Engineer: The target is a DOMON-like domain-containing protein from an unclassified Halobacteriovorax, possibly just one domain of it: MTYSLIPFKRNETSLEVLASASIKTDLIELKYELSGPLESIMIPDEVSRDRKIGLWESTCFEFFLLDKNSSSYYEFNFSPSGMWNCFFFKKSGNELSESPCQISKFEVDKGANYFELVIHIDLNSLNQEFQNIDEFLVNLTAVLEKEKLSYWALSHGLEKPNFHDFKTYVEIKKVR

The starting binder is a 112-residue nanobody: EVQLVESGGGLVQAGGSLRLSCVASGIDFDFLKAAWYRQPPGNERDWVATIVLEYTFYADSVKGRFTVSRDNAKNTLYLQMNSLEPEDTATYYCWDFYLGIWGQGTLVTVSS

Structure prediction before any mutation:
């Protein structure tokens, strides 16, 4: 399913941001696409496939994967630089750490007027409870750095952006 | 105009404690995703701690000694710093993800 991401501020007008997600038995497939004038958007060159904390401080594409029964969820961060991370938010406890995860594909393709990021996540590398779920709530988001950060998501609340607001998430069924 | 204002810095001896505050002025504001950074004299700004919702995350160099918290009723972000070491000497900045702005900084000096 492909979604047009919505900027929180109405003045984010000429850029089109598309995101798609597909969840299969062993694999999560993600794609993010930017179309339009990219010259003012900070898109870092590829550096490494290392994990890094704080990627959201600049241009960053994100994926949230929620188990609605437990209210436990993952946040994934993907930088155009190739750096990424994965965090697991459990209902109990409040110390956050990097979670185990295997990325089987991380491909960047860009030109003057487009950017594309393709990510494959090995579903079997996630917590066991997520491997056995047939329906998920998901969010697809982007942070784009120009002079300031702009916040793009499937939808937004009224007052301010919040990528952790489960009311903005959509249901995706696993394809067998 | 929205500003983040840090306070609570000062001179402290090694092994001592300080509590830093960061207040959002100009609006009622919830710190949903915010961070503390520090800039040692003559060096680049380093990440210290992040709070997102009720979850916290720390740089290895401060884990177990520093605690980030917030009080949204007061529009305030806190950094409790215990067991301070001379290497913790820096200007400390708060940063908020959804405002996308930095504070002015507050200087912490830890003497041996």
């Amino acid at each position: 399913m492909t979604y047009s991401l919505i900027p929180f501020k109405r003045n984010e007008t000429s850029l089109e941001v598309l995101a798609s997600a597909s969840i299969k038995t062993d694999l999560i497939e993600l794609k993010y696409e930017l179309s339009g004038p990219l010259e003012s958007i900070m898109i870092p060159d590829e550096v490494s496939r290392d994990r890094k904390i704080g990627l959201w401080e600049s241009t960053c594409f994100e994926f949230f994967l929620l188990d609605k029964n437990s209210s436990s969820y993952y946040e994934f961060n993907f930088s155009p630089s190739g750096m990424w991370n994965c965090f697991f938010f459990k209902k109990s406890g409040n110390e956050l750490s990097e979670s185990p995860c295997q990325i089987s594909k991380f491909e960047v393709d860009k030109g003057a007027n487009y950017f594309e990021l393709v990510i494959h996540i090995d579903l079997n590398s996630l917590n066991q409870e997520f491997q056995n779920i047939d329906e998920f709530l998901v969010n697809l988001t982007a942070v784009l750095e120009k002079e300031k950060l702009s916040y793009w998501a499937l939808s937004h609340g009224l007052e301010k952006p919040n990528f952790h607001d489960f009311k903005t998430y959509v249901e995706i069924k696993k394809v067998r | 105009e929205v500003q983040l204002v840090e306070s609570g810095g000062g001179l402290v001896q090694a092994g001592g404690s300080l509590r830093l505050s960061c207040v959002a002025s100009g609006i009622d504001f919830d710190f949903l995703k915010a961070a503390w950074y520090r800039q040692p004299p003559g060096n680049e700004r380093d990440w210290v701690a992040t709070i997102v919702l009720e979850y916290t995350f720390y740089a290895d160099s401060v884990k177990g000694r520093f605690t980030v918290s917030r009080d949204n009723a007061k529009n305030t972000l806190y950094l409790q710093m215990n067991s301070l070491e001379p290497e913790d000497t820096a200007t400390y900045y708060c940063w908020d993800f959804y405002l996308g702005i930095w504070g002015q900084g507050t200087l912490v000096t830890v003497s041996s």

How does it sit?

Analyst: Every structure and effect here is computed by a model, not measured. Numbering is sequential along each chain, with no antibody scheme. The binder's CDR3 lies against the target's Trp56, Tyr151 and Pro161 to Phe163. CDR2 covers target strand residues including Phe87, Phe89 and Leu96. In CDR1, Lys33 pairs with the target's Glu75, while framework residues Tyr37 and Trp47 meet the target's Glu57 and Ile53.

Engineer: The binder's Tyr98 rests on the target's Tyr151, Pro161 and Asn162 and hydrogen-bonds to the Phe163 backbone. Would Tyr98Leu count as affinity-maturing?

Analyst: No, it sharply erodes predicted affinity, and the model cannot place the mutant reliably. Losing the ring and hydroxyl probably costs too much in these surroundings.

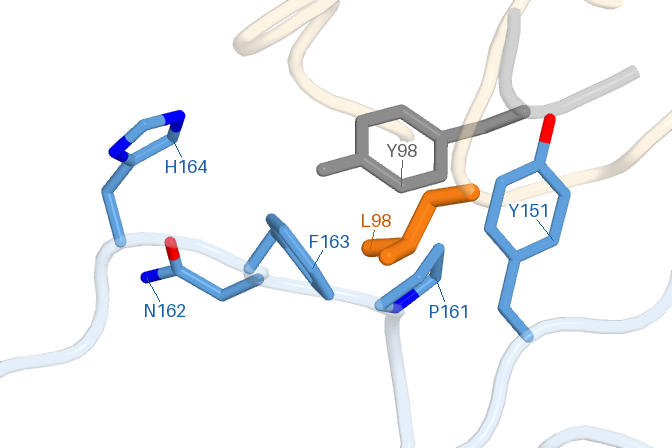
Tyr98Leu near Tyr151 and Pro161 to His164, with the old side chain gray, the new one orange and target residues blue. Only one of the repeated predictions is pictured each time, with dashes for its possible hydrogen bonds; some don't hold up in repeat predictions, and the text doesn't count them.

Engineer: The binder's Trp95 lies against the target's helical Trp56 and Glu57. I only have budget for improvements. Does Trp95Asn qualify?

Analyst: It doesn't; predicted binding drops steeply, with no dependable pose. A small polar amide presumably cannot replace the broad indole surface.

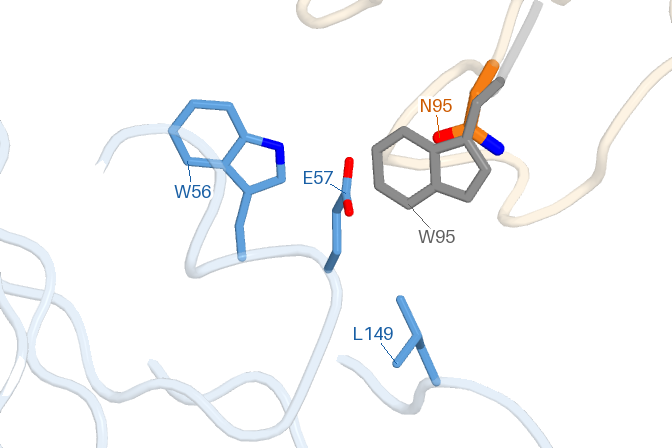
Trp95Asn beside the target's Trp56, Glu57 and Leu149.

Engineer: Next, Tyr55Ser with Phe97Leu. Tyr55 contacts the target's Phe89, Lys90 and Asn94, hydrogen-bonding to the Lys90 backbone. Phe97 nestles among the target's Trp56, Val143, Tyr151 and Phe163. Is this predicted to improve on the current lead?

Analyst: No, it is a large step backward, and its placement is uncertain. Two aromatic rings go at once, so either loss could be responsible.

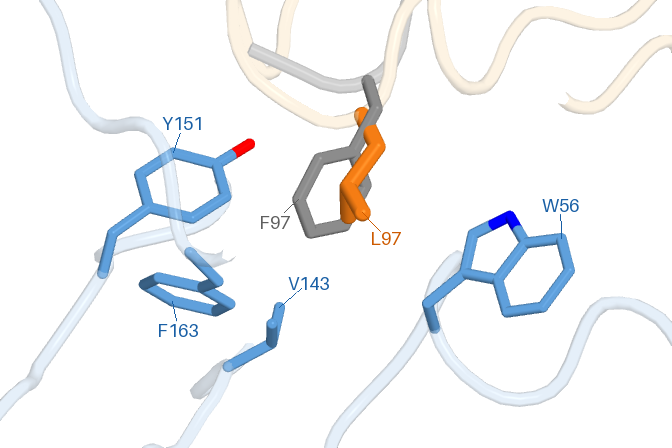
Phe97Leu among the target's Trp56, Val143, Tyr151 and Phe163.

Engineer: What do Phe97His and Tyr98Glu, at those neighboring CDR3 sites by the target's Tyr151, do to affinity?

Analyst: They lower it greatly in the prediction, leaving no trustworthy pose. Polar and charged groups probably suit this largely hydrophobic patch poorly.

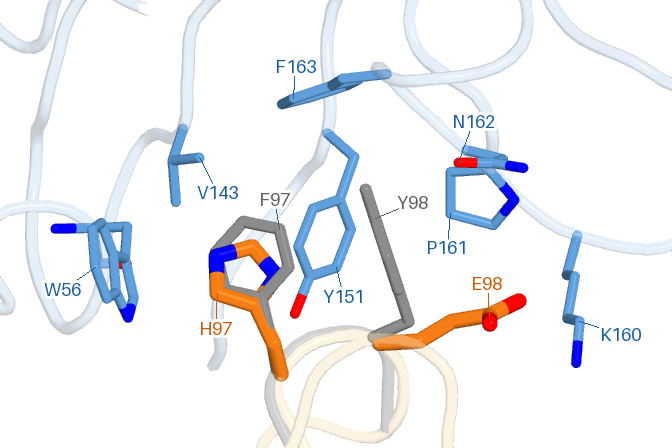
Phe97His and Tyr98Glu laid onto the earlier pose, near the target's Trp56, Tyr151, Pro161 and Phe163.

Engineer: Classify Glu54Asn, Tyr55Arg and Leu99Lys together. Glu54 grazes the target's Asn94, Tyr55 leans on its Phe89, and Leu99 brushes its Tyr151.

Analyst: Strongly affinity-reducing, as modelled, with no settled pose. Tyr55 has the most contact to lose, but the mutations cannot be separated.

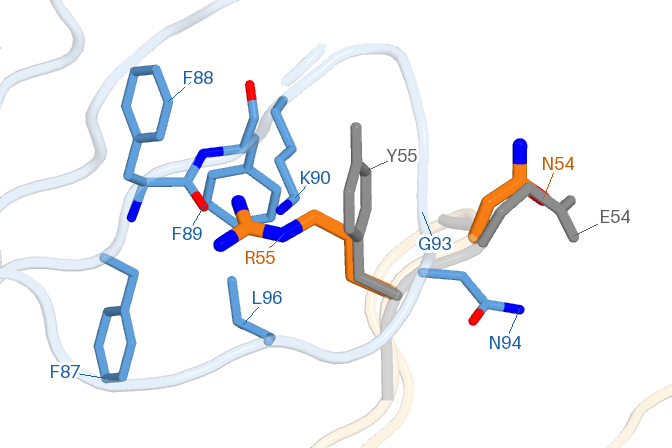
Tyr55Arg and Glu54Asn laid onto the earlier pose, near the target's Phe89, Lys90, Asn94 and Leu96.

Engineer: Lys33 lies on the target's Trp56 and salt-bridges to Glu75. Phe57 covers the target's Ile53, Phe87 and Leu96, and Phe97 fills its aromatic pocket. Would Lys33Phe, Phe57Glu and Phe97Trp mature affinity?

Analyst: No, predicted affinity erodes badly and the docking is unreliable. Removing a charge pair, putting an acid on a hydrophobic patch and enlarging the pocket residue could each contribute.

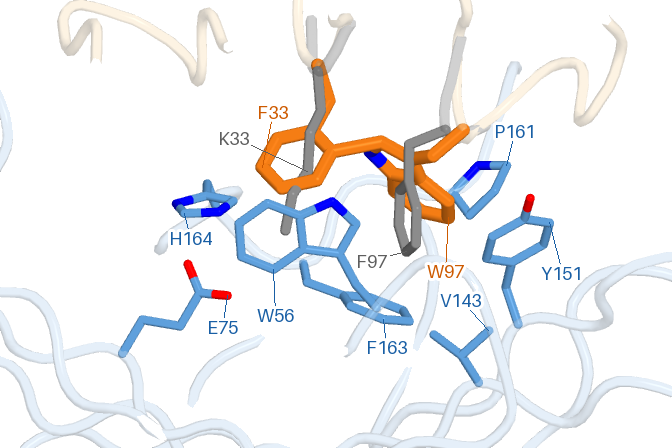
Phe97Trp and Lys33Phe laid onto the earlier pose, near the target's Trp56, Glu75, Tyr151 and Phe163.

Engineer: Does Lys33Trp with Leu99Val earn a place in the budget? They replace the partner of the target's Glu75 and a light contact with its Tyr151.

Analyst: They don't; expected binding falls far, without a credible pose. I suspect the missing positive charge, since Leu99 touches so little.

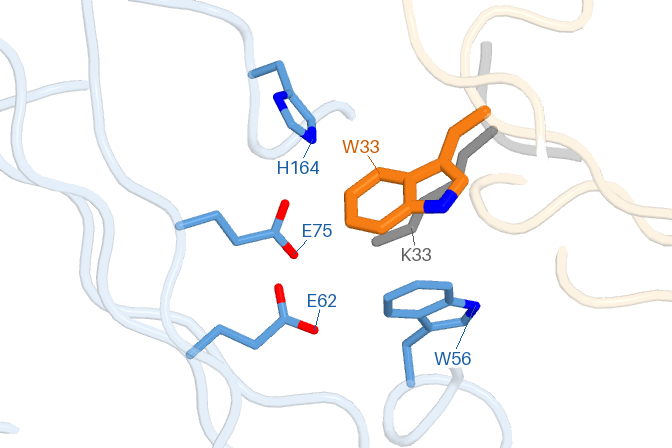
Lys33Trp near the target's Trp56, Glu62, Glu75 and His164.

Engineer: Asp30 skims the target's Lys160, Leu32 rests on Lys160 and Asn162, and Phe97's backbone hydrogen-bonds to the target's Tyr151. Are Asp30Glu, Leu32Val and Phe97Pro together an improvement?

Analyst: No, a big predicted step backward, with the pose unresolved. Proline lacks both the aromatic ring and a backbone NH, making it a plausible but unproven cause.

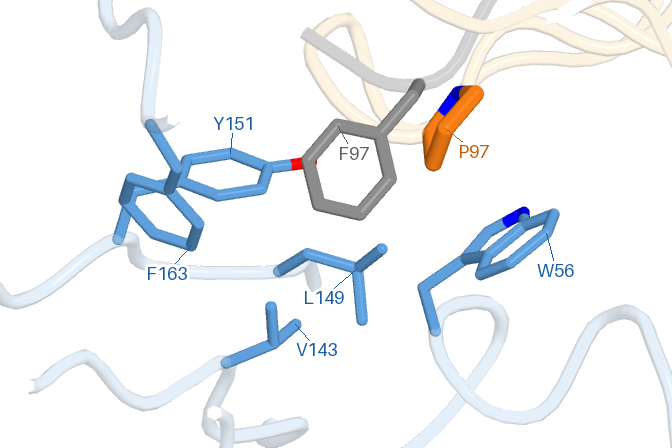
Phe97Pro near the target's Trp56, Val143, Tyr151 and Phe163.

Engineer: The binder's Gly100 only just reaches the target's Tyr151. What does Gly100Phe do to affinity?

Analyst: It lowers predicted affinity greatly, and no convincing pose emerges. A bulky ring may crowd this edge or disturb the loop's shape.

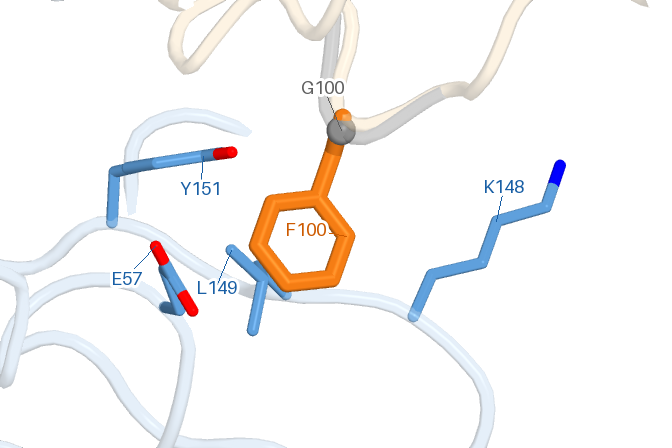
Gly100Phe laid onto the earlier pose, near the target's Glu57, Lys148, Leu149 and Tyr151.

Engineer: Classify Lys33Leu alone, at the contact with the target's Trp56 and Glu75.

Analyst: Strongly affinity-reducing in the model, which finds no firm placement. Leucine keeps a hydrocarbon surface but has no charge, suggesting that the salt bridge matters.

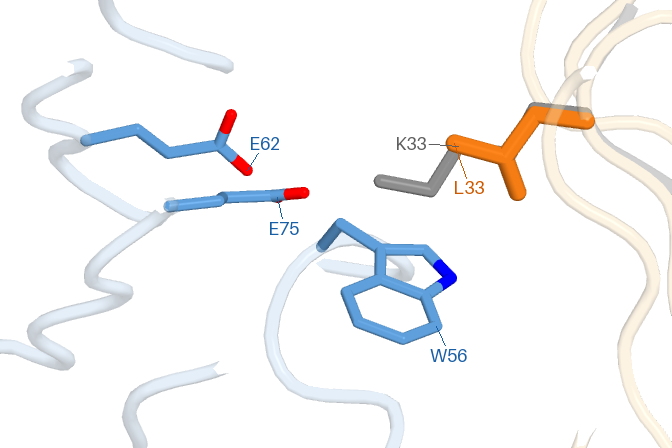
Lys33Leu near the target's Trp56, Glu62 and Glu75.

Engineer: In CDR1, Phe29 makes glancing contact with the target's Lys160. Would Phe29Trp be affinity-maturing?

Analyst: Yes, it matures predicted affinity and becomes the current lead. Trp29 settles against Lys160, and the binder's framework Trp102 now meets the target's Glu57. The larger ring probably reaches the lysine's hydrocarbon stem more easily.

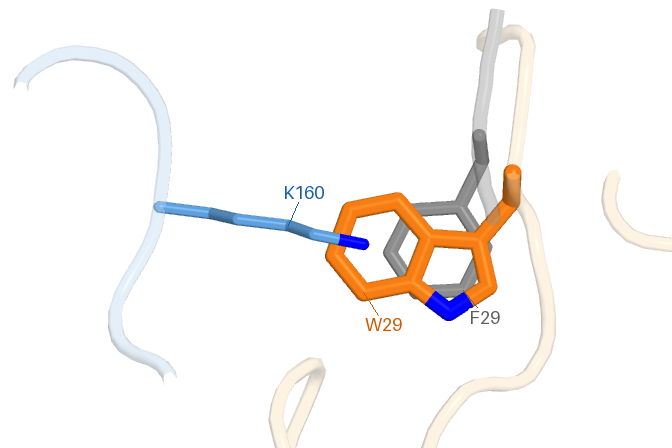
Phe29Trp beside the target's Lys160.

Engineer: The binder's Thr56 makes backbone-to-backbone hydrogen bonds with the target's Asn94 and Leu96. Does Thr56Lys qualify for the budget?

Analyst: It doesn't; predicted binding is flat, so Thr56 stays. The bond to Asn94 persists while the one to Leu96 goes. A main-chain contact may depend little on the side chain.

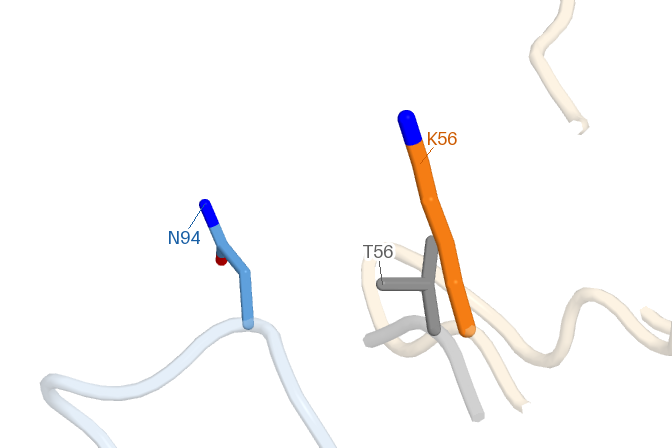
Thr56Lys beside the target's Asn94.

Engineer: Now Leu32Tyr, Phe57Leu and Tyr98Leu. Leu32 touches the target's Asn162, Phe57 its Ile53, Phe87 and Leu96, and Tyr98 its Tyr151 and Pro161 to Phe163. Does this beat the current lead?

Analyst: Yes, a predicted improvement, and all three carry forward. Tyr32 keeps Asn162 and hydrogen-bonds to the target's Pro161 backbone. Leu57 retains Phe87 and Leu96. Leu98 contacts Tyr151, Lys160 and Pro161, with its backbone bonding to Tyr151. Elsewhere, the binder's Trp29 leaves Lys160, and its Tyr55 trades Lys90 for Glu95.

Tyr98Leu fares badly alone in the starting design, so context matters. Tyr32 may take over gripping that target loop, though no mutant isolates its role.

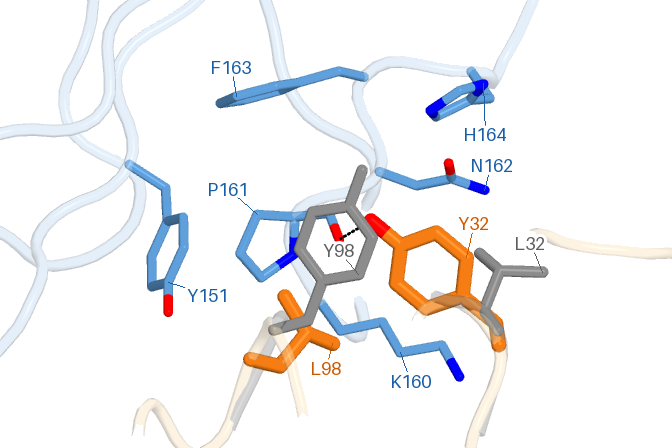
Tyr98Leu and Leu32Tyr near the target's Tyr151 and Lys160 to His164.

Engineer: Gly100 now brushes the target's Leu149 and Tyr151. What does Gly100Ser do?

Analyst: Nothing meaningful; predicted affinity holds steady and glycine stays. Ser100 touches Leu149 and hydrogen-bonds to its backbone, but the binder's Tyr32 loses its bond to Pro161. The two may cancel.

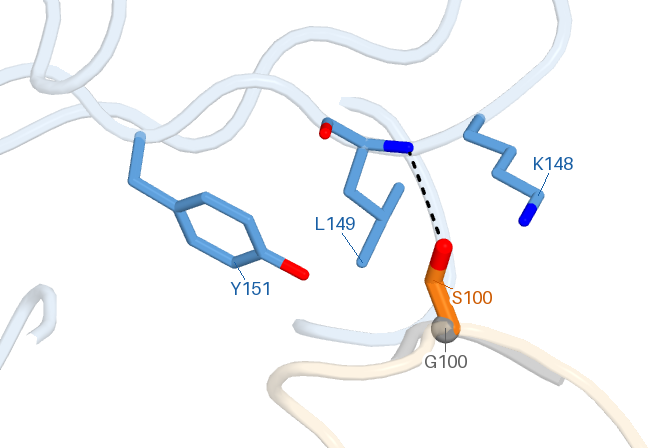
Gly100Ser near the target's Lys148, Leu149 and Tyr151.

Engineer: Classify Thr50Ile, Tyr55His and Phe97Trp. Thr50 grazes the target's Trp56, Tyr55 spans its Phe89 and Asn94 to Leu96, and Phe97 occupies the pocket by Tyr151.

Analyst: Affinity-reducing, by prediction. Ile50 gains contact with Trp56, and Trp97 keeps the same pocket partners. His55 bonds to the Lys90 backbone but gives up Glu95 and Leu96. The binder's Thr56 regains backbone bonds, while its Trp102 leaves Glu57. With gains and losses so mixed, the contacts don't explain the decline.

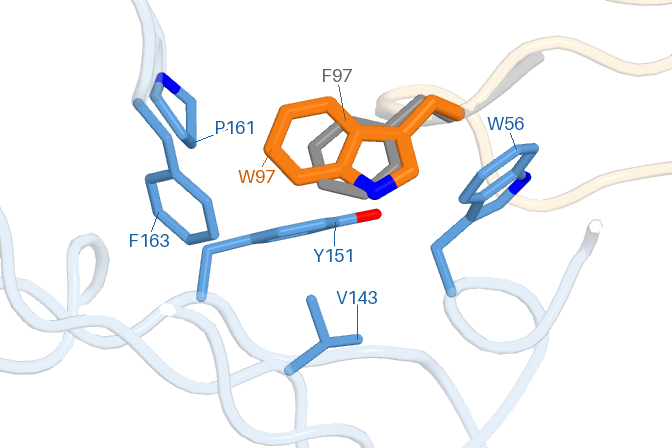
Phe97Trp among the target's Trp56, Val143, Tyr151 and Phe163.

Engineer: Lys33 still meets the target's Trp56 and Glu75. Would Lys33Leu mature affinity in the current lead?

Analyst: No, it severely erodes predicted affinity. Leu33 loses both partners and touches the target's His164 instead. The binder's Asp30 also loses a salt bridge to Lys160, as Trp29 returns to that residue. Two backgrounds now point to a need for the charge at position 33.

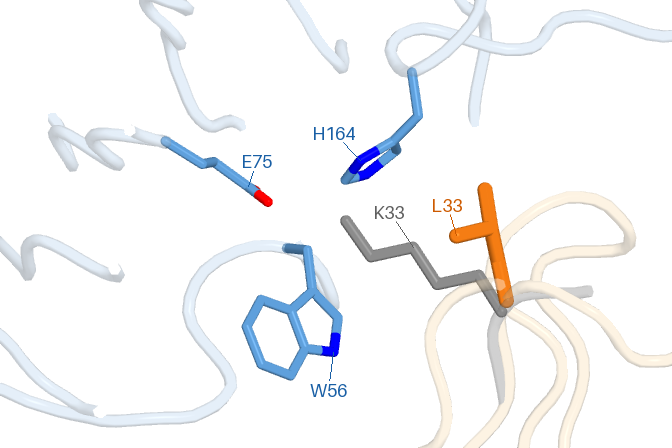
Lys33Leu near the target's Trp56, Glu75 and His164.

Engineer: Leu53 rests on the target's His164, Leu98 on its Tyr151, Lys160 and Pro161, and Gly100 skims its Leu149. Do Leu53Tyr, Leu98His and Gly100Leu qualify for the budget?

Analyst: They don't; predicted binding plunges and the pose becomes uncertain. Bulk at position 100 would fit the phenylalanine result, but the other mutations may share the blame.

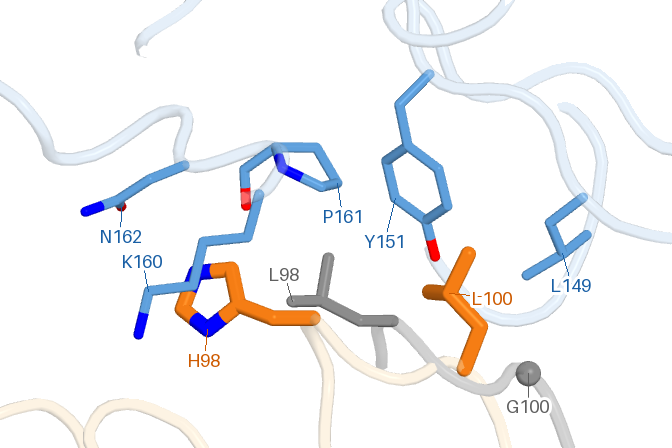
Leu98His and Gly100Leu near the target's Leu149, Tyr151 and Lys160 to Asn162.

Engineer: Glu54 now salt-bridges to the target's Lys91 and touches Asn94, while Leu99 brushes its Tyr151. Is Glu54Gln with Leu99Ala an improvement?

Analyst: Yes, a predicted improvement, and both are kept. Gln54 exchanges the salt bridge for a hydrogen bond to Asn94. Ala99 makes no lasting target contact, and the binder's Leu98 loses its packing against Tyr151. The amide pairing may help, but neither mutation is isolated.

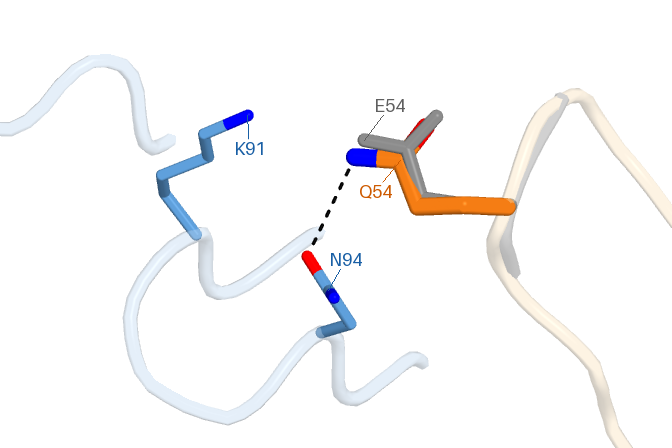
Glu54Gln beside the target's Lys91 and Asn94.

Engineer: Which design is best overall?

Analyst: That one, carrying Phe29Trp, Leu32Tyr, Glu54Gln, Phe57Leu, Tyr98Leu and Leu99Ala. It is predicted to bind far better than the start, with a confidently modelled interface: EVQLVESGGGLVQAGGSLRLSCVASGIDWDFYKAAWYRQPPGNERDWVATIVLQYTLYADSVKGRFTVSRDNAKNTLYLQMNSLEPEDTATYYCWDFLAGIWGQGTLVTVSS

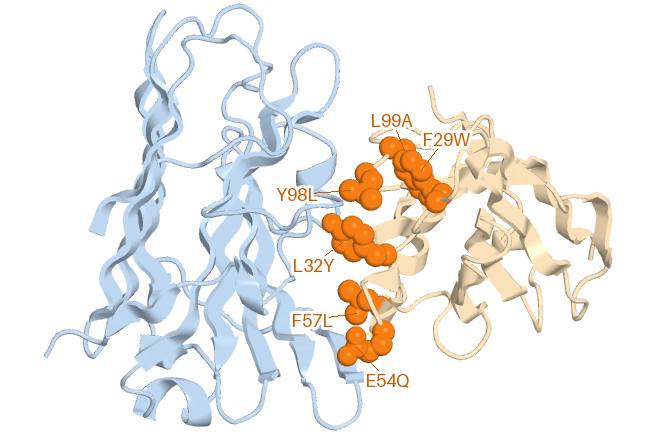
The final complex, with the target pale blue, the binder pale orange and the changed side chains as orange spheres.

Engineer: What does this target want from a binder?

Analyst: The predictions favor Lys33 against the target's Glu75 and Trp95 against its Trp56 and Glu57, the two positions best supported by single mutations. They also favor keeping Phe97 in the aromatic pocket and Tyr55 over Phe89, though those are only changed in combinations.

Along the target's Lys160 to Asn162, the preferred arrangement is binder Asp30 for charge pairing, Tyr32 for hydrogen bonding and Leu98 for packing. Trp29 helps when introduced, although its direct contact does not last. In CDR2, the best design puts an amide at 54 beside the target's Asn94 and a hydrophobic residue at 57 over Phe87 and Leu96.

The predictions argue against hydrophobic replacements for Lys33, a small polar residue at 95, bulk at 100, and removing Tyr98 without accompanying changes.